# Tuning a helical minibinder against a Heliomicrobium HPt domain

The target is an HPt domain-containing protein from Heliomicrobium, or possibly one domain of it: MSFVLSEAAASLMLTPEEFREALAIFFEEAENTLAGIDEALPNGDGKALKALLHDLKGSAFNFRVDDVGEMARSLEACALSGDLEQICRELPNLRGELARIKALVDL

The starting design is a minibinder of 87 residues: MESEEAYEELINRIQDLQREILAFARRSSNRRSAKRIIRFFKRILRRRIRLAEEAGDEGSPELIRFFKIAERLLDRELARIERRRRR

Backbone model:
């Protein structure tokens, strides 16, 4: 489903402008989480990967960035099964979706 | 006439917002994120209180009261999160 700013904002009883402020918080935290994932991947730290992807999943759904939430859910499953190569292959798609939403809301 | 029904609906929406904010923060496993979210929503409530107070006679004292109550509940949740921090 496509992200629609006004609909996402309304679901949290926020104006679009207020929700853009909320999304700035989400994007800062998502970047921090992604930095942690970048560190955990070469170390093979599946436990850290699972925790970080679980957190990103929950945060993305909370901020109504559902496509990122679904991607994080899929990668969390990869961490649980030990498929770290799949995480490496798909992480750019997750980053791309974050960048797309960020550009769409002028952040 | 319809202003009483609109007012009750607004109160219900504020209570729903408060409930959503607290659930949102309590579901977060990241205490830093939870505190940032609560502080963000407190800022929104303060802004709405200011706008309502600036409305003068058109402002709703009951609405301002409900916003202030919601802010106090968020302050309590923030304090709870801070007490659970180690050191």

The site is mostly helical. It combines nonpolar target residues, including Leu12, Ala22, Ile25, Phe63 and the loop residues Met13 and Leu14, with a run of acidic ones: Glu18, Glu21, Glu28 and Glu29.

At the start, the binder's second helix makes most of the contacts. Its Ile37, Phe40 and Ile44 supply nonpolar packing, while Arg36, Arg43 and Arg48 form salt bridges with target glutamates. From the first helix, Leu17 rests on target Leu12 and Glu20 pairs with target Arg64.

Every structure and every effect on binding here is a computer prediction, not a measurement. Each mutant is made from and compared with the best design so far, called the template, and all mutations are in the binder.

## Arg13→Leu

Following Arg13→Leu, the binder is predicted to bind about as strongly as before. Arg13, in the first helix, only grazes target Met13. Leucine packs against that methionine, a natural pairing of nonpolar side chains, but binder Arg36 loses its packing on target Ile25. The gain and loss may cancel, and the template stays unchanged.

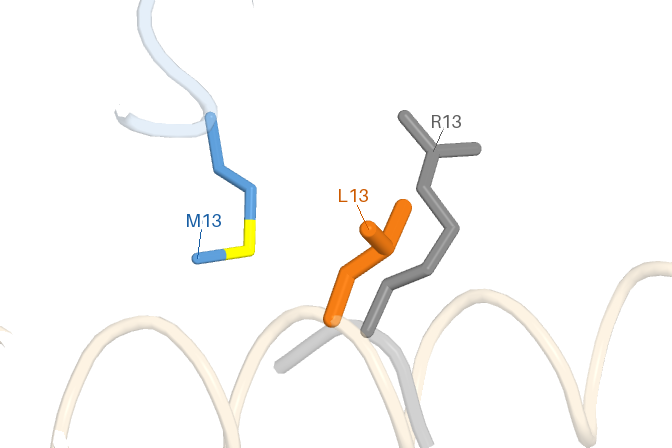
Arg13→Leu beside target Met13, with the old side chain in gray, the new one in orange and the target in blue. In every panel, a dashed line is a polar contact in that particular model; the description keeps to bonds found in a majority of the models.

## Arg43→Val

In silico, the affinity of the Arg43→Val mutant declines relative to the template. Arg43 reaches from the second helix to form a salt bridge with target Glu21, which short, uncharged valine cannot do. That loss is the likely cause, although the mutant's placement on the target is too uncertain to show its contacts. Arg43 stays.

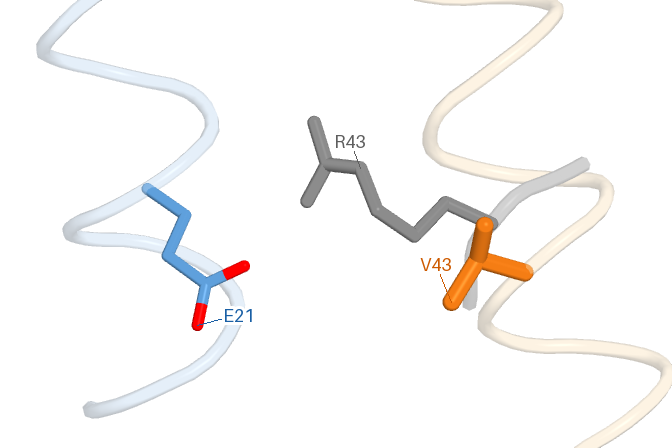
Arg43→Val beside target Glu21.

## Arg13→Leu + Phe24→Leu

With Arg13→Leu + Phe24→Leu, the target is expected to be bound far worse than by the template. Both positions lie in the first helix, where Arg13 brushes target Met13 and Phe24 brushes target Asn62. The mutant has no reliable docked arrangement and is discarded.

Since Arg13→Leu alone changes little, suspicion falls on losing the aromatic ring, or on the combination. The faint original contacts do not explain so large a drop.

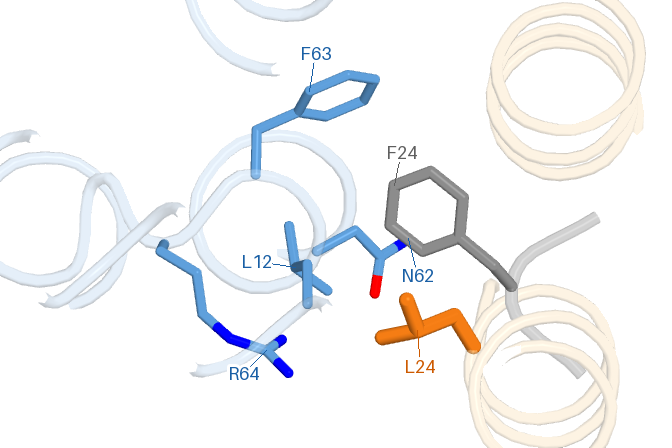
Phe24→Leu with target Leu12, Asn62, Phe63 and Arg64.

## Phe41→Leu

Phe41→Leu yields a much looser binder in the prediction. Phe41 sits in the second helix and makes no consistent contact with the target, yet without it the binder cannot be placed with confidence. The interface offers no direct explanation. Perhaps the ring supports the binder's own fold and so positions its neighbours. The template keeps Phe41.

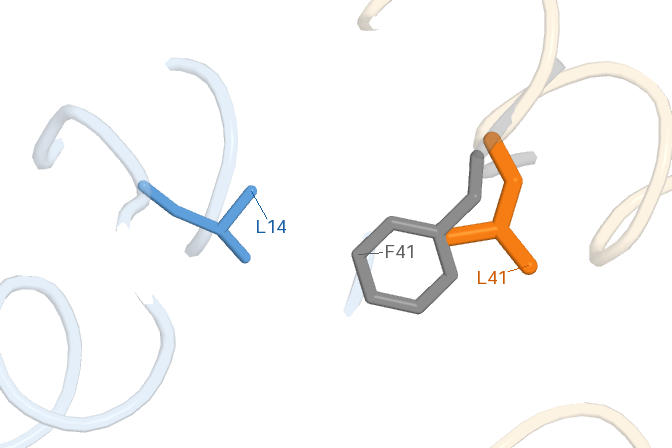
Phe41→Leu with target Leu14.

## Phe40→Tyr

For the binder carrying Phe40→Tyr, modelled association is strongly disfavored relative to the template. Phe40, in the second helix, nestles among target Leu14, Glu18, Glu21 and Ala22. Tyrosine adds only a hydroxyl, but that group needs room and, if buried, a hydrogen-bond partner. This spot may offer neither, though the mutant gives no dependable complex to inspect. Phe40 stays.

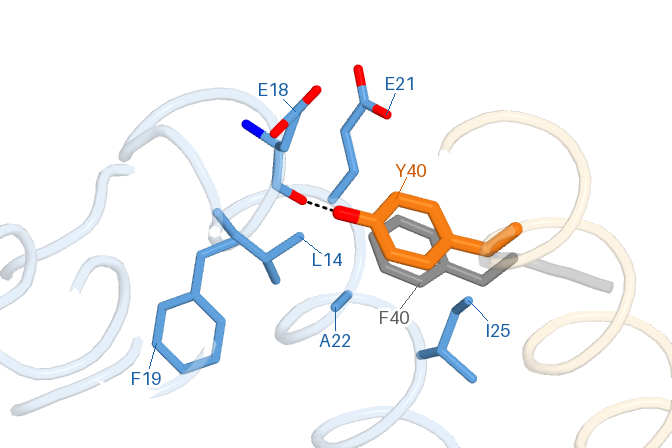
Phe40→Tyr among target Leu14, Glu18, Phe19, Glu21, Ala22 and Ile25.

## Arg36→Ser

Following Arg36→Ser, the binder is predicted to bind far more weakly. Arg36 does two jobs from the second helix, lying against target Ile25 and forming a salt bridge with target Glu28. Serine has neither the reach nor the charge, which probably explains why no clear binding arrangement emerges. The mutation is dropped.

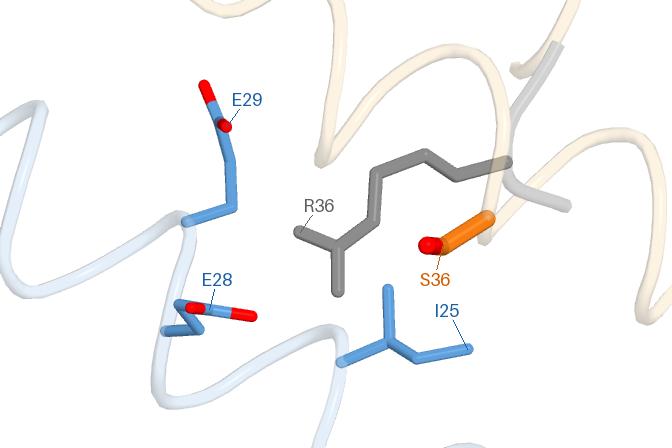
Arg36→Ser with target Ile25, Glu28 and Glu29.

## Ile37→Leu

The computed affinity of the Ile37→Leu mutant is on par with the template's. Both side chains pack from the second helix against target Phe63. They share size and nonpolar character but branch differently, so this contact seems to tolerate a small change of shape. With nothing gained, Ile37 stays.

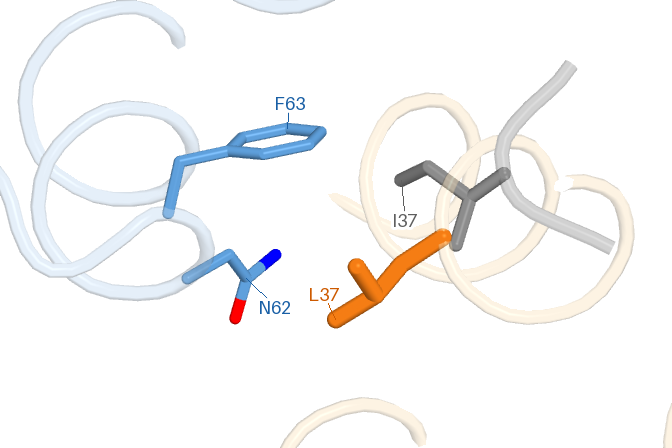
Ile37→Leu with target Asn62 and Phe63.

## Glu20→Asp + Arg36→Lys

After Glu20→Asp + Arg36→Lys, the target is expected to be bound better than by the template. Each mutation shortens a side chain while preserving its charge. Asp20 retains the salt bridge to target Arg64, and Lys36 retains both the packing on target Ile25 and the bridge to Glu28.

Elsewhere, binder Arg27 now meets target Gly58, and binder Ile37 meets target Ala22. Shorter side chains may let the helices settle closer, but neither mutation can be credited alone. The double mutant becomes the template.

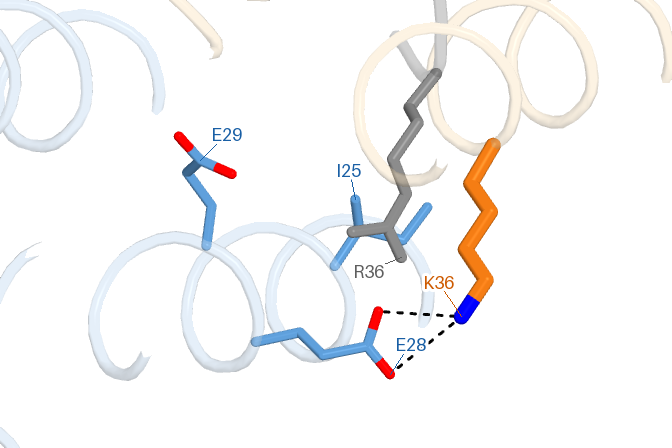
Arg36→Lys with target Ile25, Glu28 and Glu29.

## Arg13→Leu with Asp20 and Lys36 in place

Applied to this template, Arg13→Leu yields a looser predicted binder. Arg13 now already packs on target Met13, so leucine gains no new partner by doing the same. Meanwhile, binder Ser33 loses its hydrogen bond to target Glu29. A loss with no offsetting gain may be why a previously neutral mutation now costs something. Arg13 stays.

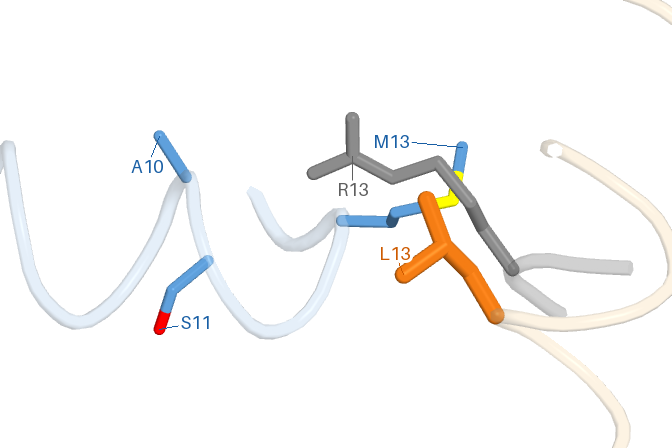
Arg13→Leu with target Ala10, Ser11 and Met13.

## Ser33→Val

For the binder carrying Ser33→Val, computed association is strongly favored over the template. In the second helix, serine's hydrogen bond to target Glu29 gives way to valine packing against Glu28 and Glu29. Glutamate has a nonpolar stem beneath its charge, and covering it may be worth more than a hydrogen bond that water could also supply.

The wider interface shifts too. Binder Arg27 gains a hydrogen bond to target Ser59, while binder Asp20 loses its bridge to target Arg64 and binder Ile37 leaves target Ala22. The benefit may therefore be more than local. Val33 is carried forward.

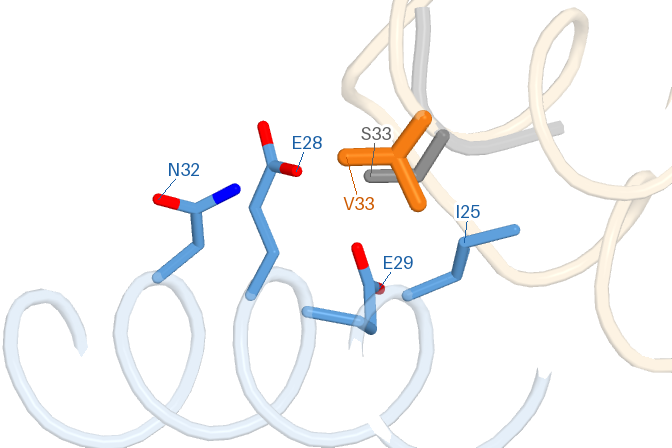
Ser33→Val with target Ile25, Glu28, Glu29 and Asn32.

## Ile44→Val

In silico, the affinity of the Ile44→Val mutant improves over the template. Valine is one carbon smaller but packs from the second helix on the same target residues, Leu14 and Glu18. The unchanged partners do not explain the gain, though the smaller side chain may fit more comfortably. Val44 joins the template.

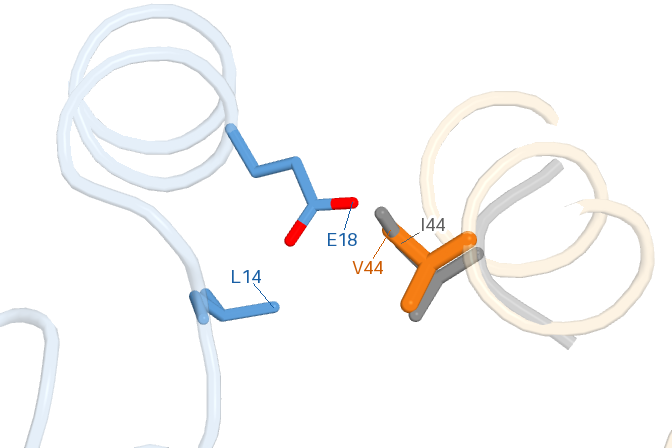
Ile44→Val with target Leu14 and Glu18.

## Ser29→Arg

Following Ser29→Arg, predicted binding is about as strong as before. Ser29 lies in the loop between the binder's first two helices and only skims target Glu29. Arginine skims both Glu29 and target Leu52, and binder Phe24 picks up target Ile25. No salt bridge forms, a reminder that opposite charges need not pair just because they are close. Ser29 stays.

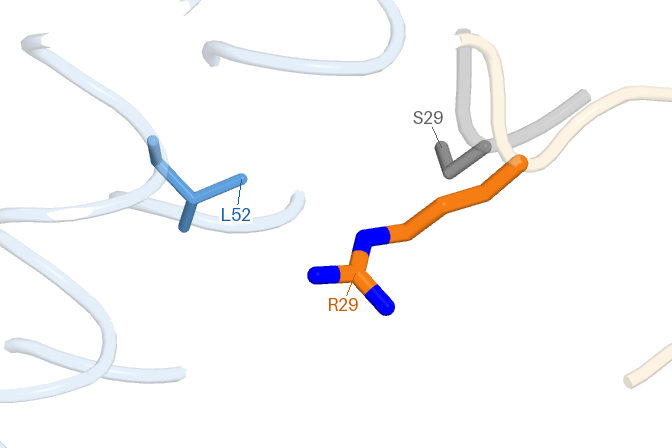
Ser29→Arg with target Leu52.

## Phe24→Leu

With Phe24→Leu, the target is expected to be bound far worse than by the template. By now this first-helix ring lies against target Phe26, Glu29, Ser59 and Phe63, and leucine holds only Phe63. Binder Leu17 also loses target Leu14 and binder Ile37 loses target Phe63, although binder Leu10 gains target Met13.

The broad, flat ring appears to help seat both helices. This also supports the suspicion raised by Arg13→Leu + Phe24→Leu. Phe24 is retained.

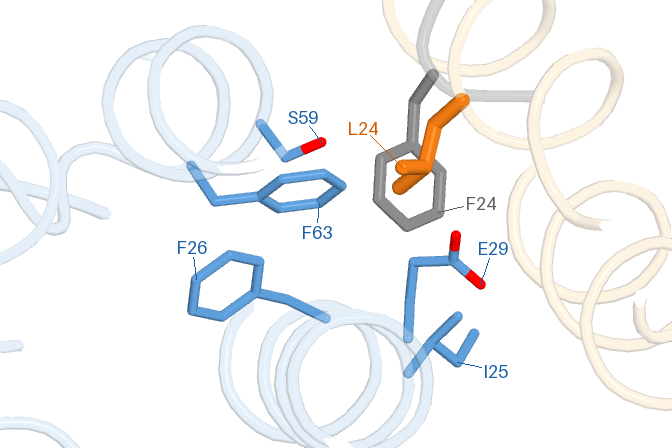
Phe24→Leu among target Ile25, Phe26, Glu29, Ser59 and Phe63.

## Ile21→Gln + Val44→Pro

Together, Ile21→Gln + Val44→Pro yield a much looser binder in the prediction. In the first helix, position 21 trades packing on target Phe63 for a hydrogen bond to target Asn62. In the second, proline keeps target Leu14 but loses Glu18. Binder Leu17 shifts from target Leu14 to Met13, which binder Arg48 now also packs against, and binder Asp20 and Arg27 lose their packing on target Asn62 and Asp55, respectively.

Glutamine puts a polar group at a nonpolar contact, and proline lacks the backbone hydrogen that helps hold a helix together. Either or both could be responsible, and neither is kept.

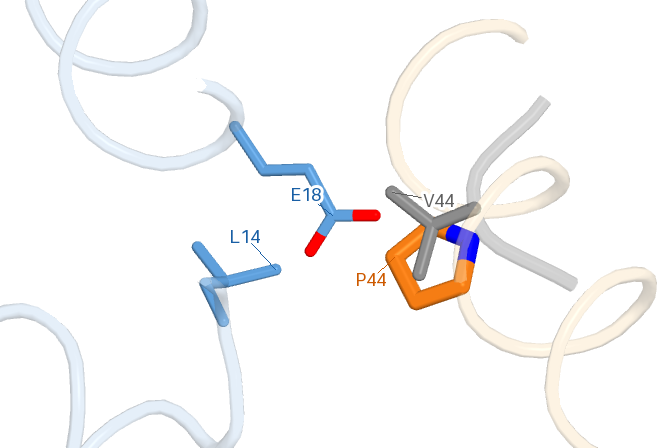
Val44→Pro with target Leu14 and Glu18.

## Asp20→Glu + Lys36→Arg

For the binder carrying Asp20→Glu + Lys36→Arg, modelled association is disfavored relative to the template. Restoring the original residues leaves their partners unchanged: position 20 packs on target Asn62, and position 36 lies on target Ile25 and pairs with Glu28. The contacts do not explain the decline, but the shorter pair is now preferred in two different backgrounds, and it stays.

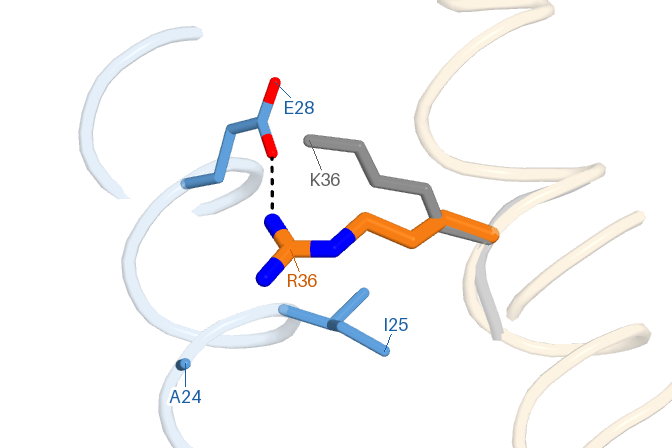
Lys36→Arg with target Ala24, Ile25 and Glu28.

## Val33→Ile

The computed affinity of the Val33→Ile mutant is about level with the template's. Isoleucine covers target Glu28 and Glu29 as valine does, and binder Phe24 gains target Ile25. Valine seems to supply the useful packing already, so the extra carbon is tolerated without clear benefit. Val33 stays.

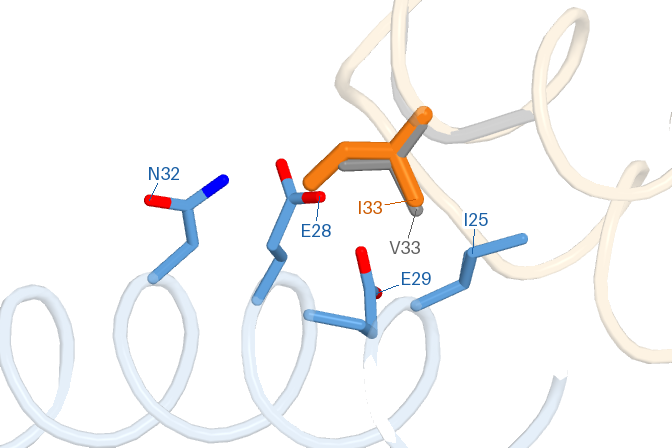
Val33→Ile with target Ile25, Glu28, Glu29 and Asn32.

## What this target wants from a binder

The best design carries Glu20→Asp + Ser33→Val + Arg36→Lys + Ile44→Val. Its interface is modelled with confidence, and it is predicted to bind far better than the starting design.

Its sequence is: MESEEAYEELINRIQDLQRDILAFARRSSNRRVAKKIIRFFKRVLRRRIRLAEEAGDEGSPELIRFFKIAERLLDRELARIERRRRR

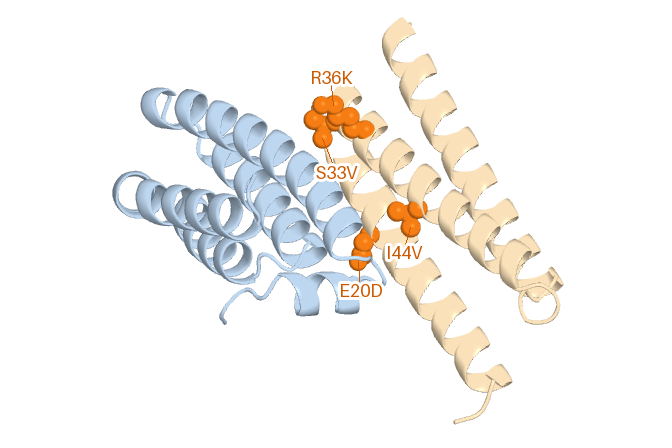
The final complex, with the target in pale blue, the binder in pale orange and the side chains that differ from the start as orange spheres.

The predictions favor a nonpolar centre built around binder Phe24, against target Phe26 and Phe63, and binder Phe40, against target Leu14 and Ala22. The binder's aliphatic Leu17, Ile21 and Ile37 fill in around them, with leucine about equally acceptable at 37. Valine or isoleucine suits binder position 33, on target Glu28 and Glu29, while valine is preferred to isoleucine at 44.

Along the target's acidic run, they favor long, positively charged side chains. Binder Arg32 and Lys36 pair with target Glu28, Arg43 with target Glu21, and Arg47 and Arg48 with target Glu18. Binder Asp20 and Lys36, taken together, fare better than their longer counterparts. Hydrogen bonds complete the interface, from binder Arg27 and Ser28 to target Ser59 and Glu29, and from binder Arg13 and Arg48 to the target backbone at Ser11 and Met13.

In the binder, the predictions disfavor leucine at 24, tyrosine at 40, short uncharged residues at 36 or 43, and glutamine at 21 combined with proline at 44. Leucine at 13 is neutral at best. They also favor keeping Phe41, even though it makes no steady contact with the target.